# Minibinder variants against an ASCH domain-containing protein

The target is an ASCH domain-containing protein, possibly a single domain of it.

Target sequence: MRGLIVREPYASMIVRGEKVWEIRKQNTKIRGKILIISNGYVIGEVEIVDVLGPFTPEELAKFEELHRVSEEDLKEYSQGKKLYAWVLKNPREYGEKKKVEVPKGAQVWVKL

Starting binder sequence: DREARLEFFRVLLVTLVVADGPQQRRIFEALARRYEEWFTPEMRRTFRRAGPERAVRDWLRSQ

In silico complex, binder last:
Amino acid sequence: MRGLIVREPYASMIVRGEKVWEIRKQNTKIRGKILIISNGYVIGEVEIVDVLGPFTPEELAKFEELHRVSEEDLKEYSQGKKLYAWVLKNPREYGEKKKVEVPKGAQVWVKL
Amino acid sequence: DREARLEFFRVLLVTLVVADGPQQRRIFEALARRYEEWFTPEMRRTFRRAGPERAVRDWLRSQ
Repeated sequence: MRGLIVREPYASMIVRGEKVWEIRKQNTKIRGKILIISNGYVIGEVEIVDVLGPFTPEELAKFEELHRVSEEDLKEYSQGKKLYAWVLKNPREYGEKKKVEVPKGAQVWVKL
Repeated sequence: DREARLEFFRVLLVTLVVADGPQQRRIFEALARRYEEWFTPEMRRTFRRAGPERAVRDWLRSQ
């Protein structure tokens, strides 16, 4: 089972279904259930069902209600590169967060 | 412009078809508030009658 490392407040928005696009610099072929890891805890799960893009930050700005990231933050994150939207489905927030050990240097994926 | 509006609804449709019913409605309503002039009265009527996916599909078809 793979866990995706996500910063707050976005991680909580994902598991609550408020953020249905995760914005990343990379495309991914991973599909299906993943765990959401925030600050060393598994806080829930979601499914990756598609990847859209690539997009510029300006193109993504129209979809802020889907990804919940400001255009300013998108531009800063992108550093002139185009971005991908990982389309998420079936979010589930866990009632009890589970502490997990995140390997040193892991920035995106954690194998659990 | 017209091309940007078309692309907006094409991309939105991709997301709507995978979302559950409550998410579809929430997304449609939020975007309809933010981009009021892009969401026509006819589209809003179709949304109420048959849901957000049908509303967007019908609009795209009419273009």

All structures and effects here come from computational prediction, not measurement, and real binding may differ.

## The target helix and its neighboring loop

Step 1 mutates the binder with I27->D and is predicted to be strongly deleterious relative to the starting design, the first incumbent (the best design so far). I27, in the binder's second helix, rests against target L66. With aspartate there, the binder cannot be placed reliably, plausibly because a short, charged side chain is a poor partner for leucine.

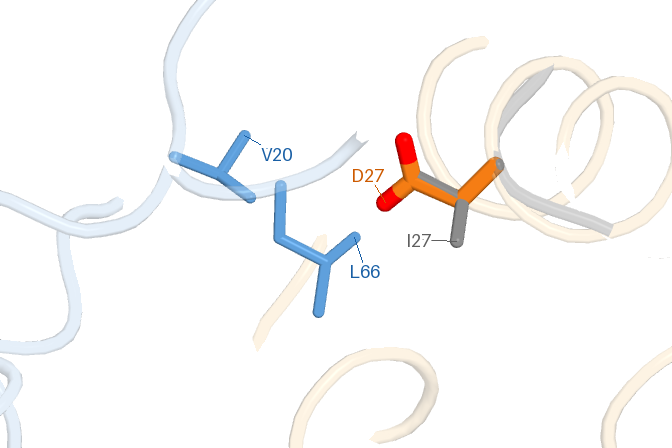
Binder mutation I27->D, overlaid on the incumbent's pose, with the old side chain in gray, the new one in orange and target V20 and L66 in blue. These views use one predicted model apiece and draw its polar contacts as dashes; only those that persist from model to model count as bonds in the text.

Step 2, A30->L, is also predicted to be strongly deleterious. Binder A30 lies about a turn further along the second helix, against E65 of the target helix. The variant has no dependable binding mode, which suggests that the helices approach too closely here to admit a much larger side chain.

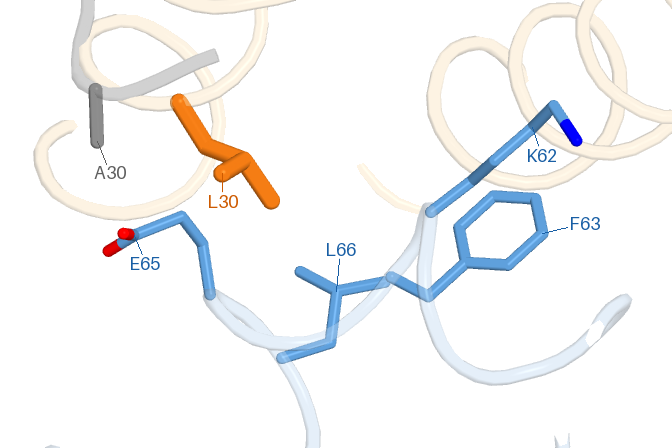
Binder mutation A30->L, overlaid on the incumbent's pose, with target K62, F63, E65 and L66.

In step 3, the pair F8->I/L31->D is predicted to be highly deleterious. F8, in the binder's first helix, lies against target K62 and F63, while L31, in its second, meets target E65. The variant's position on the target is uncertain. Either losing the aromatic ring or putting an acid beside a glutamate could be responsible, and this step cannot separate them.

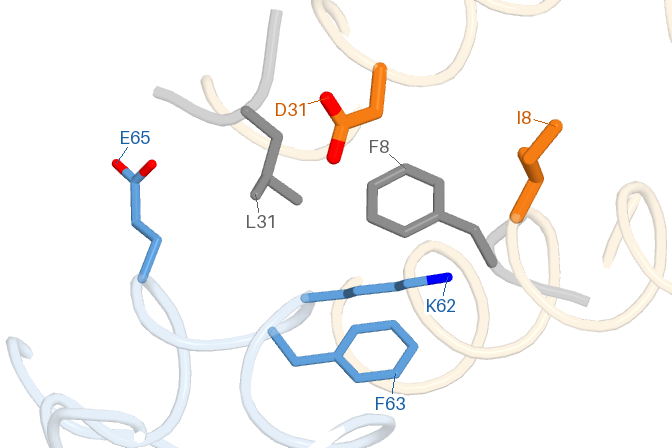
Binder mutations F8->I/L31->D with target K62, F63 and E65.

R26->H, in step 4, is predicted to be strongly deleterious. R26, in the binder's second helix, only grazes G17 in a target loop, yet the histidine variant yields no trustworthy complex. So faint a contact does not explain the size of the effect. The starting design remains the incumbent.

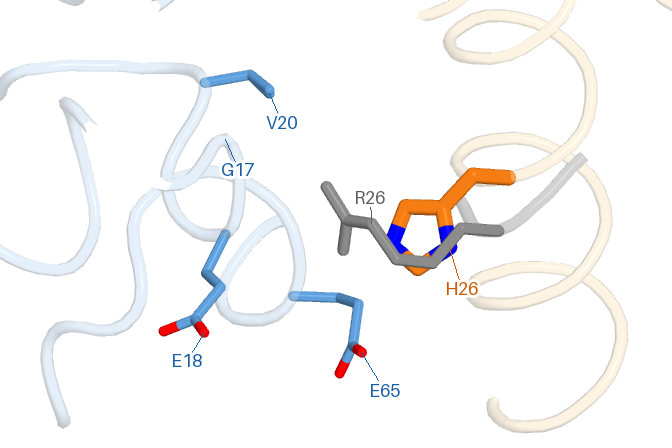
Binder mutation R26->H with target G17, E18, V20 and E65.

## The target strands and the surface around K62

Step 5 makes V14->R, which is predicted to be beneficial. V14, in the binder's first helix, touches L52 on a target strand. Arginine keeps that contact and adds a salt bridge to target D50; elsewhere, binder Q23 settles against target V20. Arginine probably suits this site because its hydrocarbon stem can cover the leucine while its charged tip reaches the aspartate. This variant becomes the incumbent.

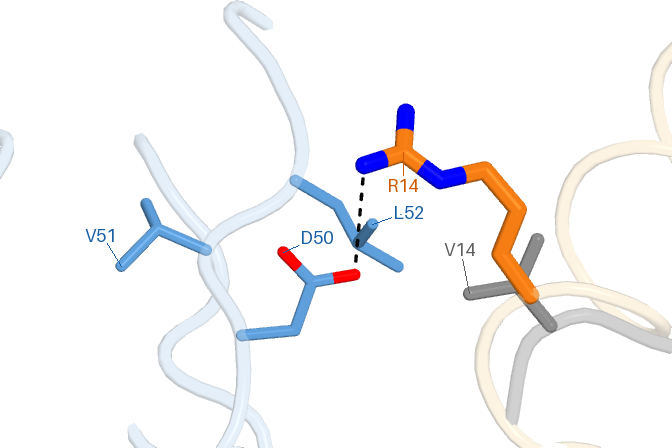
Binder mutation V14->R with target D50, V51 and L52.

For step 6, F8->W, the effect is predicted to be strongly deleterious. The fit of binder F8 against target K62 and F63 gives way to a complex too uncertain to interpret. Aromatic character alone is apparently insufficient, and the larger double ring may not fit the available space.

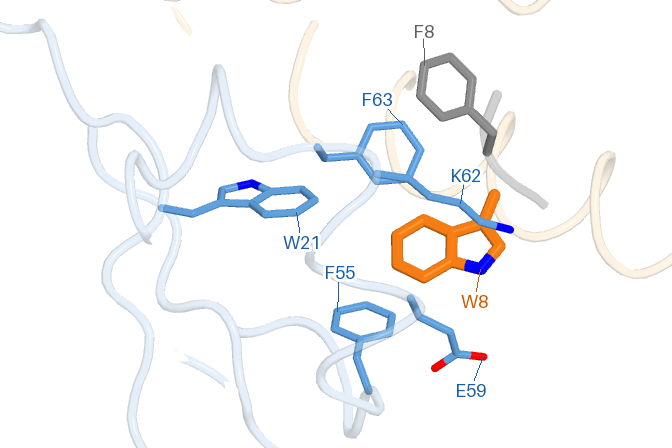
Binder mutation F8->W with target W21, F55, E59, K62 and F63.

Step 7 combines L31->H/Y35->L and is predicted to be highly deleterious. In the incumbent, binder L31 only brushes target K62 and E65. Histidine engages more closely, hydrogen bonding to the target's K62 backbone and lying against E65 and L66. Meanwhile Y35, in a binder loop, has its own hydrogen bond to that backbone and leans on K62, whereas leucine hardly reaches it. Losing the tyrosine may outweigh the new histidine contacts, although neither mutation is tested alone.

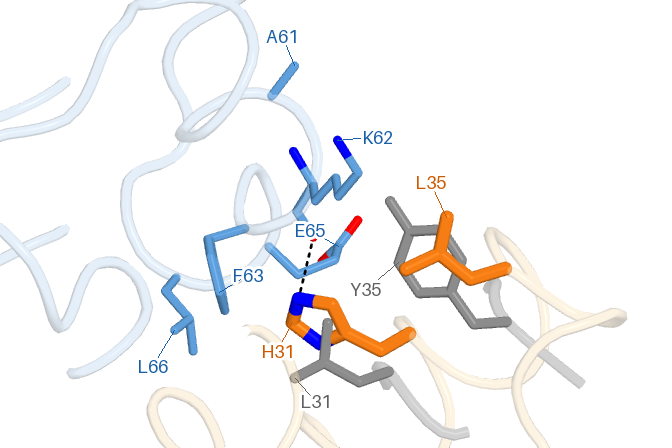
Binder mutations L31->H/Y35->L with target A61, K62, F63, E65 and L66.

R14->W, the mutation in step 8, is predicted to be strongly deleterious. It removes the arginine that pairs with target D50 and covers L52, and no reliable arrangement emerges. The missing salt bridge is unlikely to be the whole reason, since the original valine also lacks it and still gives a defined interface. Tryptophan's rigid bulk probably matters too.

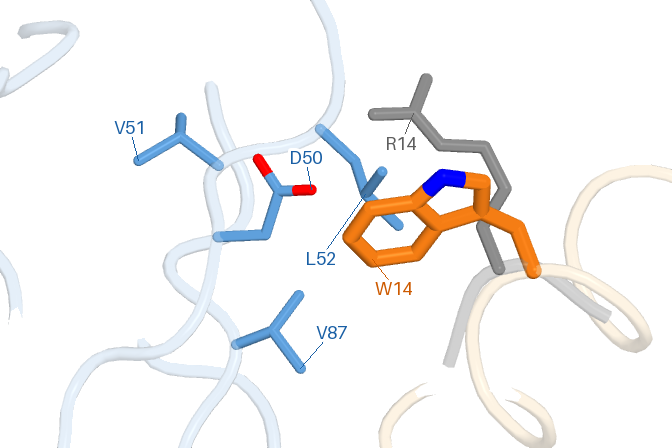
Binder mutation R14->W with target D50, V51, L52 and V87.

Step 9 tries F8->I alone, and it is predicted to be strongly deleterious. Without the phenyl ring against target K62 and F63, the binder's placement is again uncertain. A branched aliphatic side chain may lack the necessary reach and flat face. This mutation could therefore account for step 3 by itself, which leaves the effect of L31->D unknown.

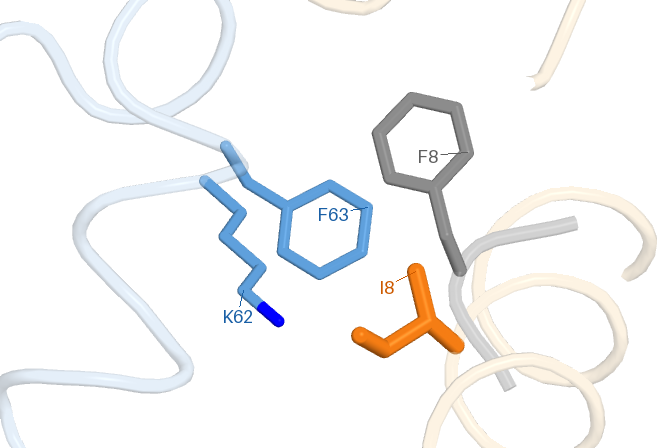
Binder mutation F8->I with target K62 and F63.

In step 10, V18->M is predicted to be highly deleterious. V18, at the end of the binder's first helix, sits against V49 on a target strand, and methionine does the same. Both side chains are nonpolar, and the contacts offer no explanation for the difference.

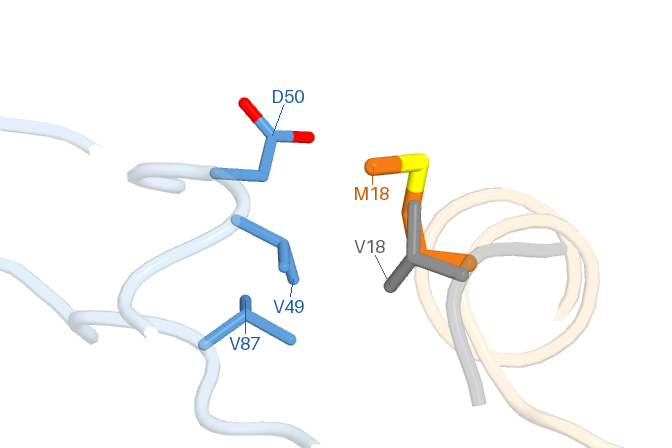
Binder mutation V18->M with target V49, D50 and V87.

## Along the target helix from K62 to L66

Step 11, A30->H, is predicted to be strongly deleterious. Binder A30 tucks against target E65, but histidine leaves the complex poorly defined, as leucine does. When a polar ring and a nonpolar chain fare alike, their size is the likelier cause.

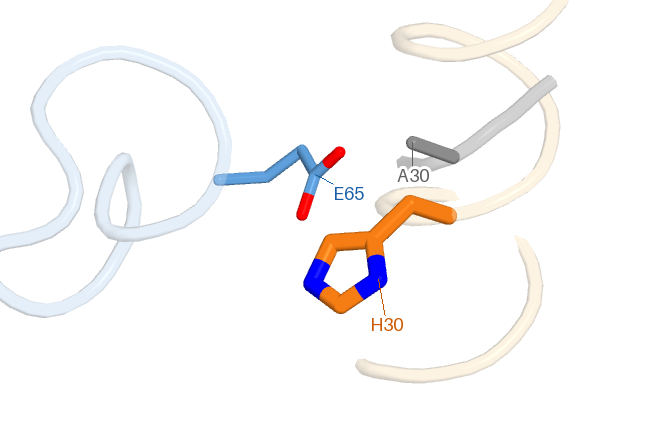
Binder mutation A30->H with target E65.

With F8->V, step 12 is predicted to be highly deleterious. Valine is much shorter than the phenylalanine that spans target K62 and F63, and the variant has no credible docked position. Isoleucine, valine and tryptophan are all hydrophobic, so the preference at binder position 8 appears to be for phenylalanine's particular shape.

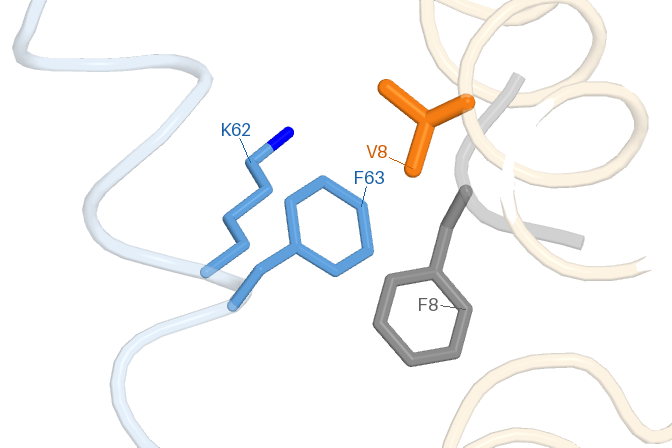
Binder mutation F8->V with target K62 and F63.

Step 13 introduces A4->E/L31->H, a pair predicted to be beneficial. A4, early in the binder's first helix, has no consistent target contact, whereas glutamate lies along target K62 and forms a salt bridge with it. At binder position 31, histidine replaces leucine's glancing contacts with closer ones to target E65 and L66. Binder R34 also gains a salt bridge to target E65.

Charge pairing and a snugger fit may both contribute, so neither mutation takes the credit alone. H31 is evidently tolerated in this setting, which adds suspicion to Y35->L in step 7. The new incumbent carries E4 and H31 along with R14.

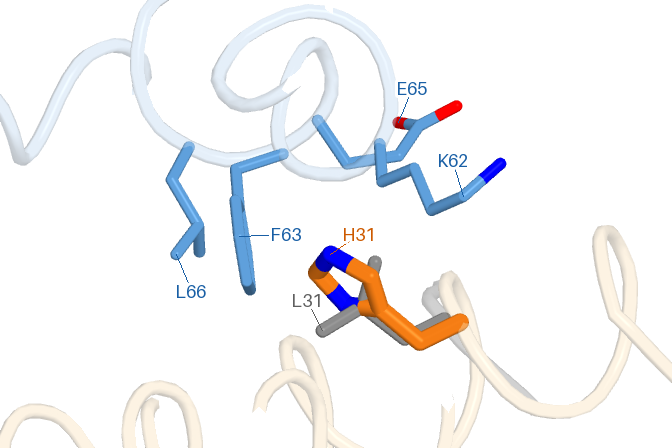
Binder mutation L31->H with target K62, F63, E65 and L66.

## The target strands around L88 and W21

A19->Q, in step 14, is predicted to be beneficial. A19 sits in the loop after the binder's first helix and makes no lasting contact with the target. Glutamine reaches across to hydrogen bond with the backbone of target L88. Its length and amide group seem well matched to an available backbone group on that strand. Q19 is carried forward in the incumbent.

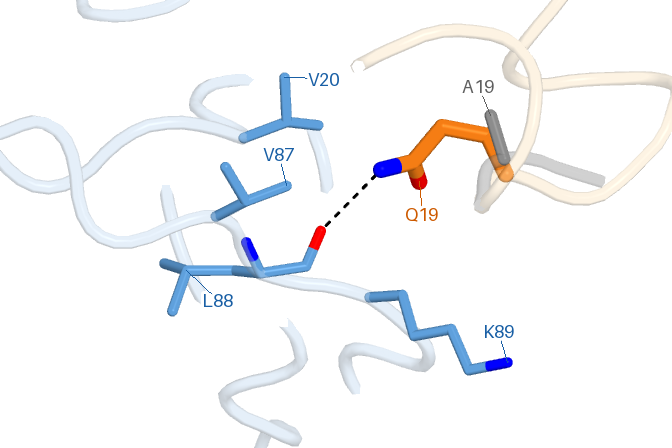
Binder mutation A19->Q with target V20, V87, L88 and K89.

Step 15, V11->I, is predicted to be neutral. V11, in the binder's first helix, nestles against target W21 and F63. Isoleucine keeps both contacts and extends to target F55. This aromatic patch seems to have room for the extra carbon, but the added contact brings no clear advantage, and the incumbent keeps valine.

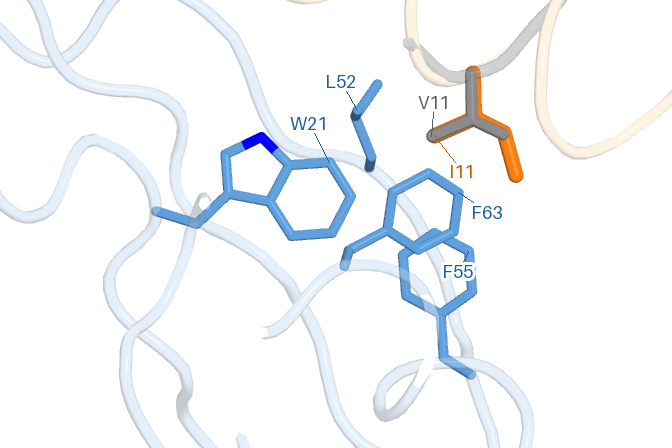
Binder mutation V11->I with target W21, L52, F55 and F63.

In step 16, V18->E is likewise predicted to be neutral. Glutamate preserves valine's contact with target V49 and adds a salt bridge to target K89. The cost of drawing water away from the charges may cancel the gain. Since glutamate is tolerated, length alone cannot explain methionine's result at this position. Binder V18 stays.

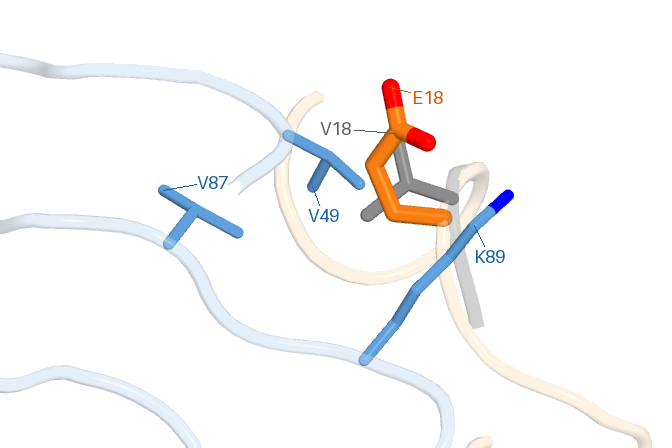
Binder mutation V18->E with target V49, V87 and K89.

## The target loops and the surface around E65

Step 17 applies Q19->H/Q23->E and is predicted to be strongly deleterious. Histidine at binder position 19 rests on target V20 instead of bonding to the L88 backbone. Q23, in the binder's second helix, hydrogen bonds to the target's G17 backbone and contacts V20, while glutamate only skims both. Unlike glutamine, a charged glutamate side chain cannot donate a hydrogen bond to a backbone carbonyl, which may explain its retreat. Binder V18 gains a backbone hydrogen bond to target K89, apparently without making up the loss. Either mutation, or both, could be responsible.

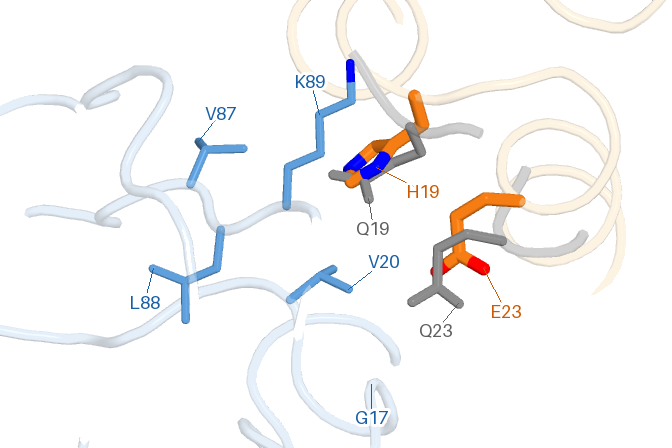
Binder mutations Q19->H/Q23->E with target G17, V20, V87, L88 and K89.

For step 18, H31->K is predicted to be highly deleterious. Binder H31 lies against target E65 and L66. Lysine instead forms a salt bridge with E65, hydrogen bonds to the target's K62 backbone and touches F63. Other contacts of the second helix disappear, however: binder Q23 loses its hydrogen bond to target G17, binder A30 its contact with target E65, and binder R34 its salt bridge to target E64. Accommodating lysine may shift the helix at its neighbors' expense.

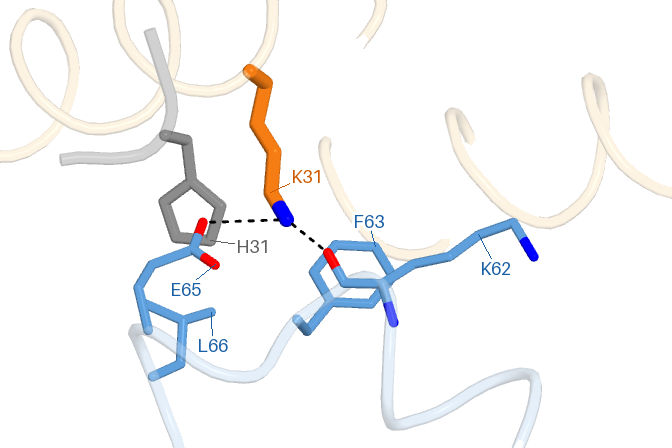
Binder mutation H31->K with target K62, F63, E65 and L66.

Step 19, Q19->H/A30->R, is predicted to be strongly deleterious. Histidine again trades the hydrogen bond to target L88 for contact with target V20, and binder V18 again gains a backbone hydrogen bond to target K89. Arginine at binder position 30 still meets target E65 but brings its positive charge close to target R68. Binder F8 also loses contact with target K62. Bulk at position 30 would fit the leucine and histidine results, and repulsion may add to it, but the share due to Q19->H is unresolved. The incumbent is unchanged.

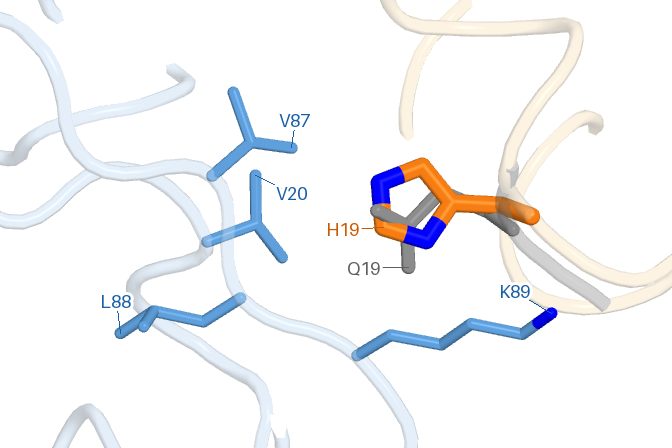
Binder mutation Q19->H with target V20, V87, L88 and K89.

## The whole interface

The best design overall is the incumbent from step 14, carrying A4->E/V14->R/A19->Q/L31->H. Together these mutations are predicted to be strongly beneficial relative to the start, and the interface is modelled with confidence.

Final binder sequence: DREERLEFFRVLLRTLVVQDGPQQRRIFEAHARRYEEWFTPEMRRTFRRAGPERAVRDWLRSQ

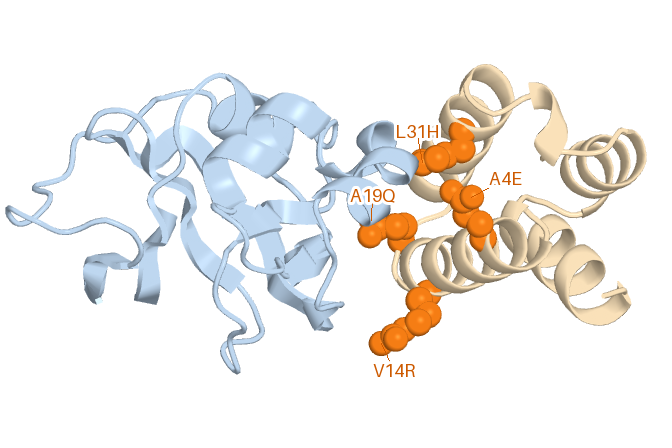
The final complex, with the target in pale blue, the binder in pale orange and the side chains that differ from the start as orange spheres.

The predictions favor a closely fitted, largely nonpolar center. On the binder, that means phenylalanine at position 8 against target K62 and F63, valine or isoleucine at 11 against target W21 and F63, isoleucine at 27 against target L66, and a small alanine at 30 against target E65. Binder T15, which hydrogen bonds to target W21, and W38, which meets target K62, also take part but are never varied.

Around this center, the predictions favor polar side chains that reach specific partners. Binder R14 pairs with target D50, and binder R34 with target E64 and E65. Binder E4 and H31, favored as a pair, meet target K62 and the E65/L66 surface respectively. Binder Q19, Q23 and Y35 hydrogen bond to the target backbone at L88, G17 and K62. Binder position 18 accepts valine or glutamate, and position 26 prefers arginine to histidine; in the final model that arginine lies against target E18, despite the nearby positive charge of target R68.

The predictions disfavor reshaping binder F8, enlarging A30, or placing aspartate at 27, tryptophan at 14, methionine at 18 or lysine at 31. They also disfavor the paired mutations that give up the hydrogen bonds of Q19, Q23 or Y35. An added contact is no guarantee of improvement, and the favored variants gain theirs while leaving the existing interface in place.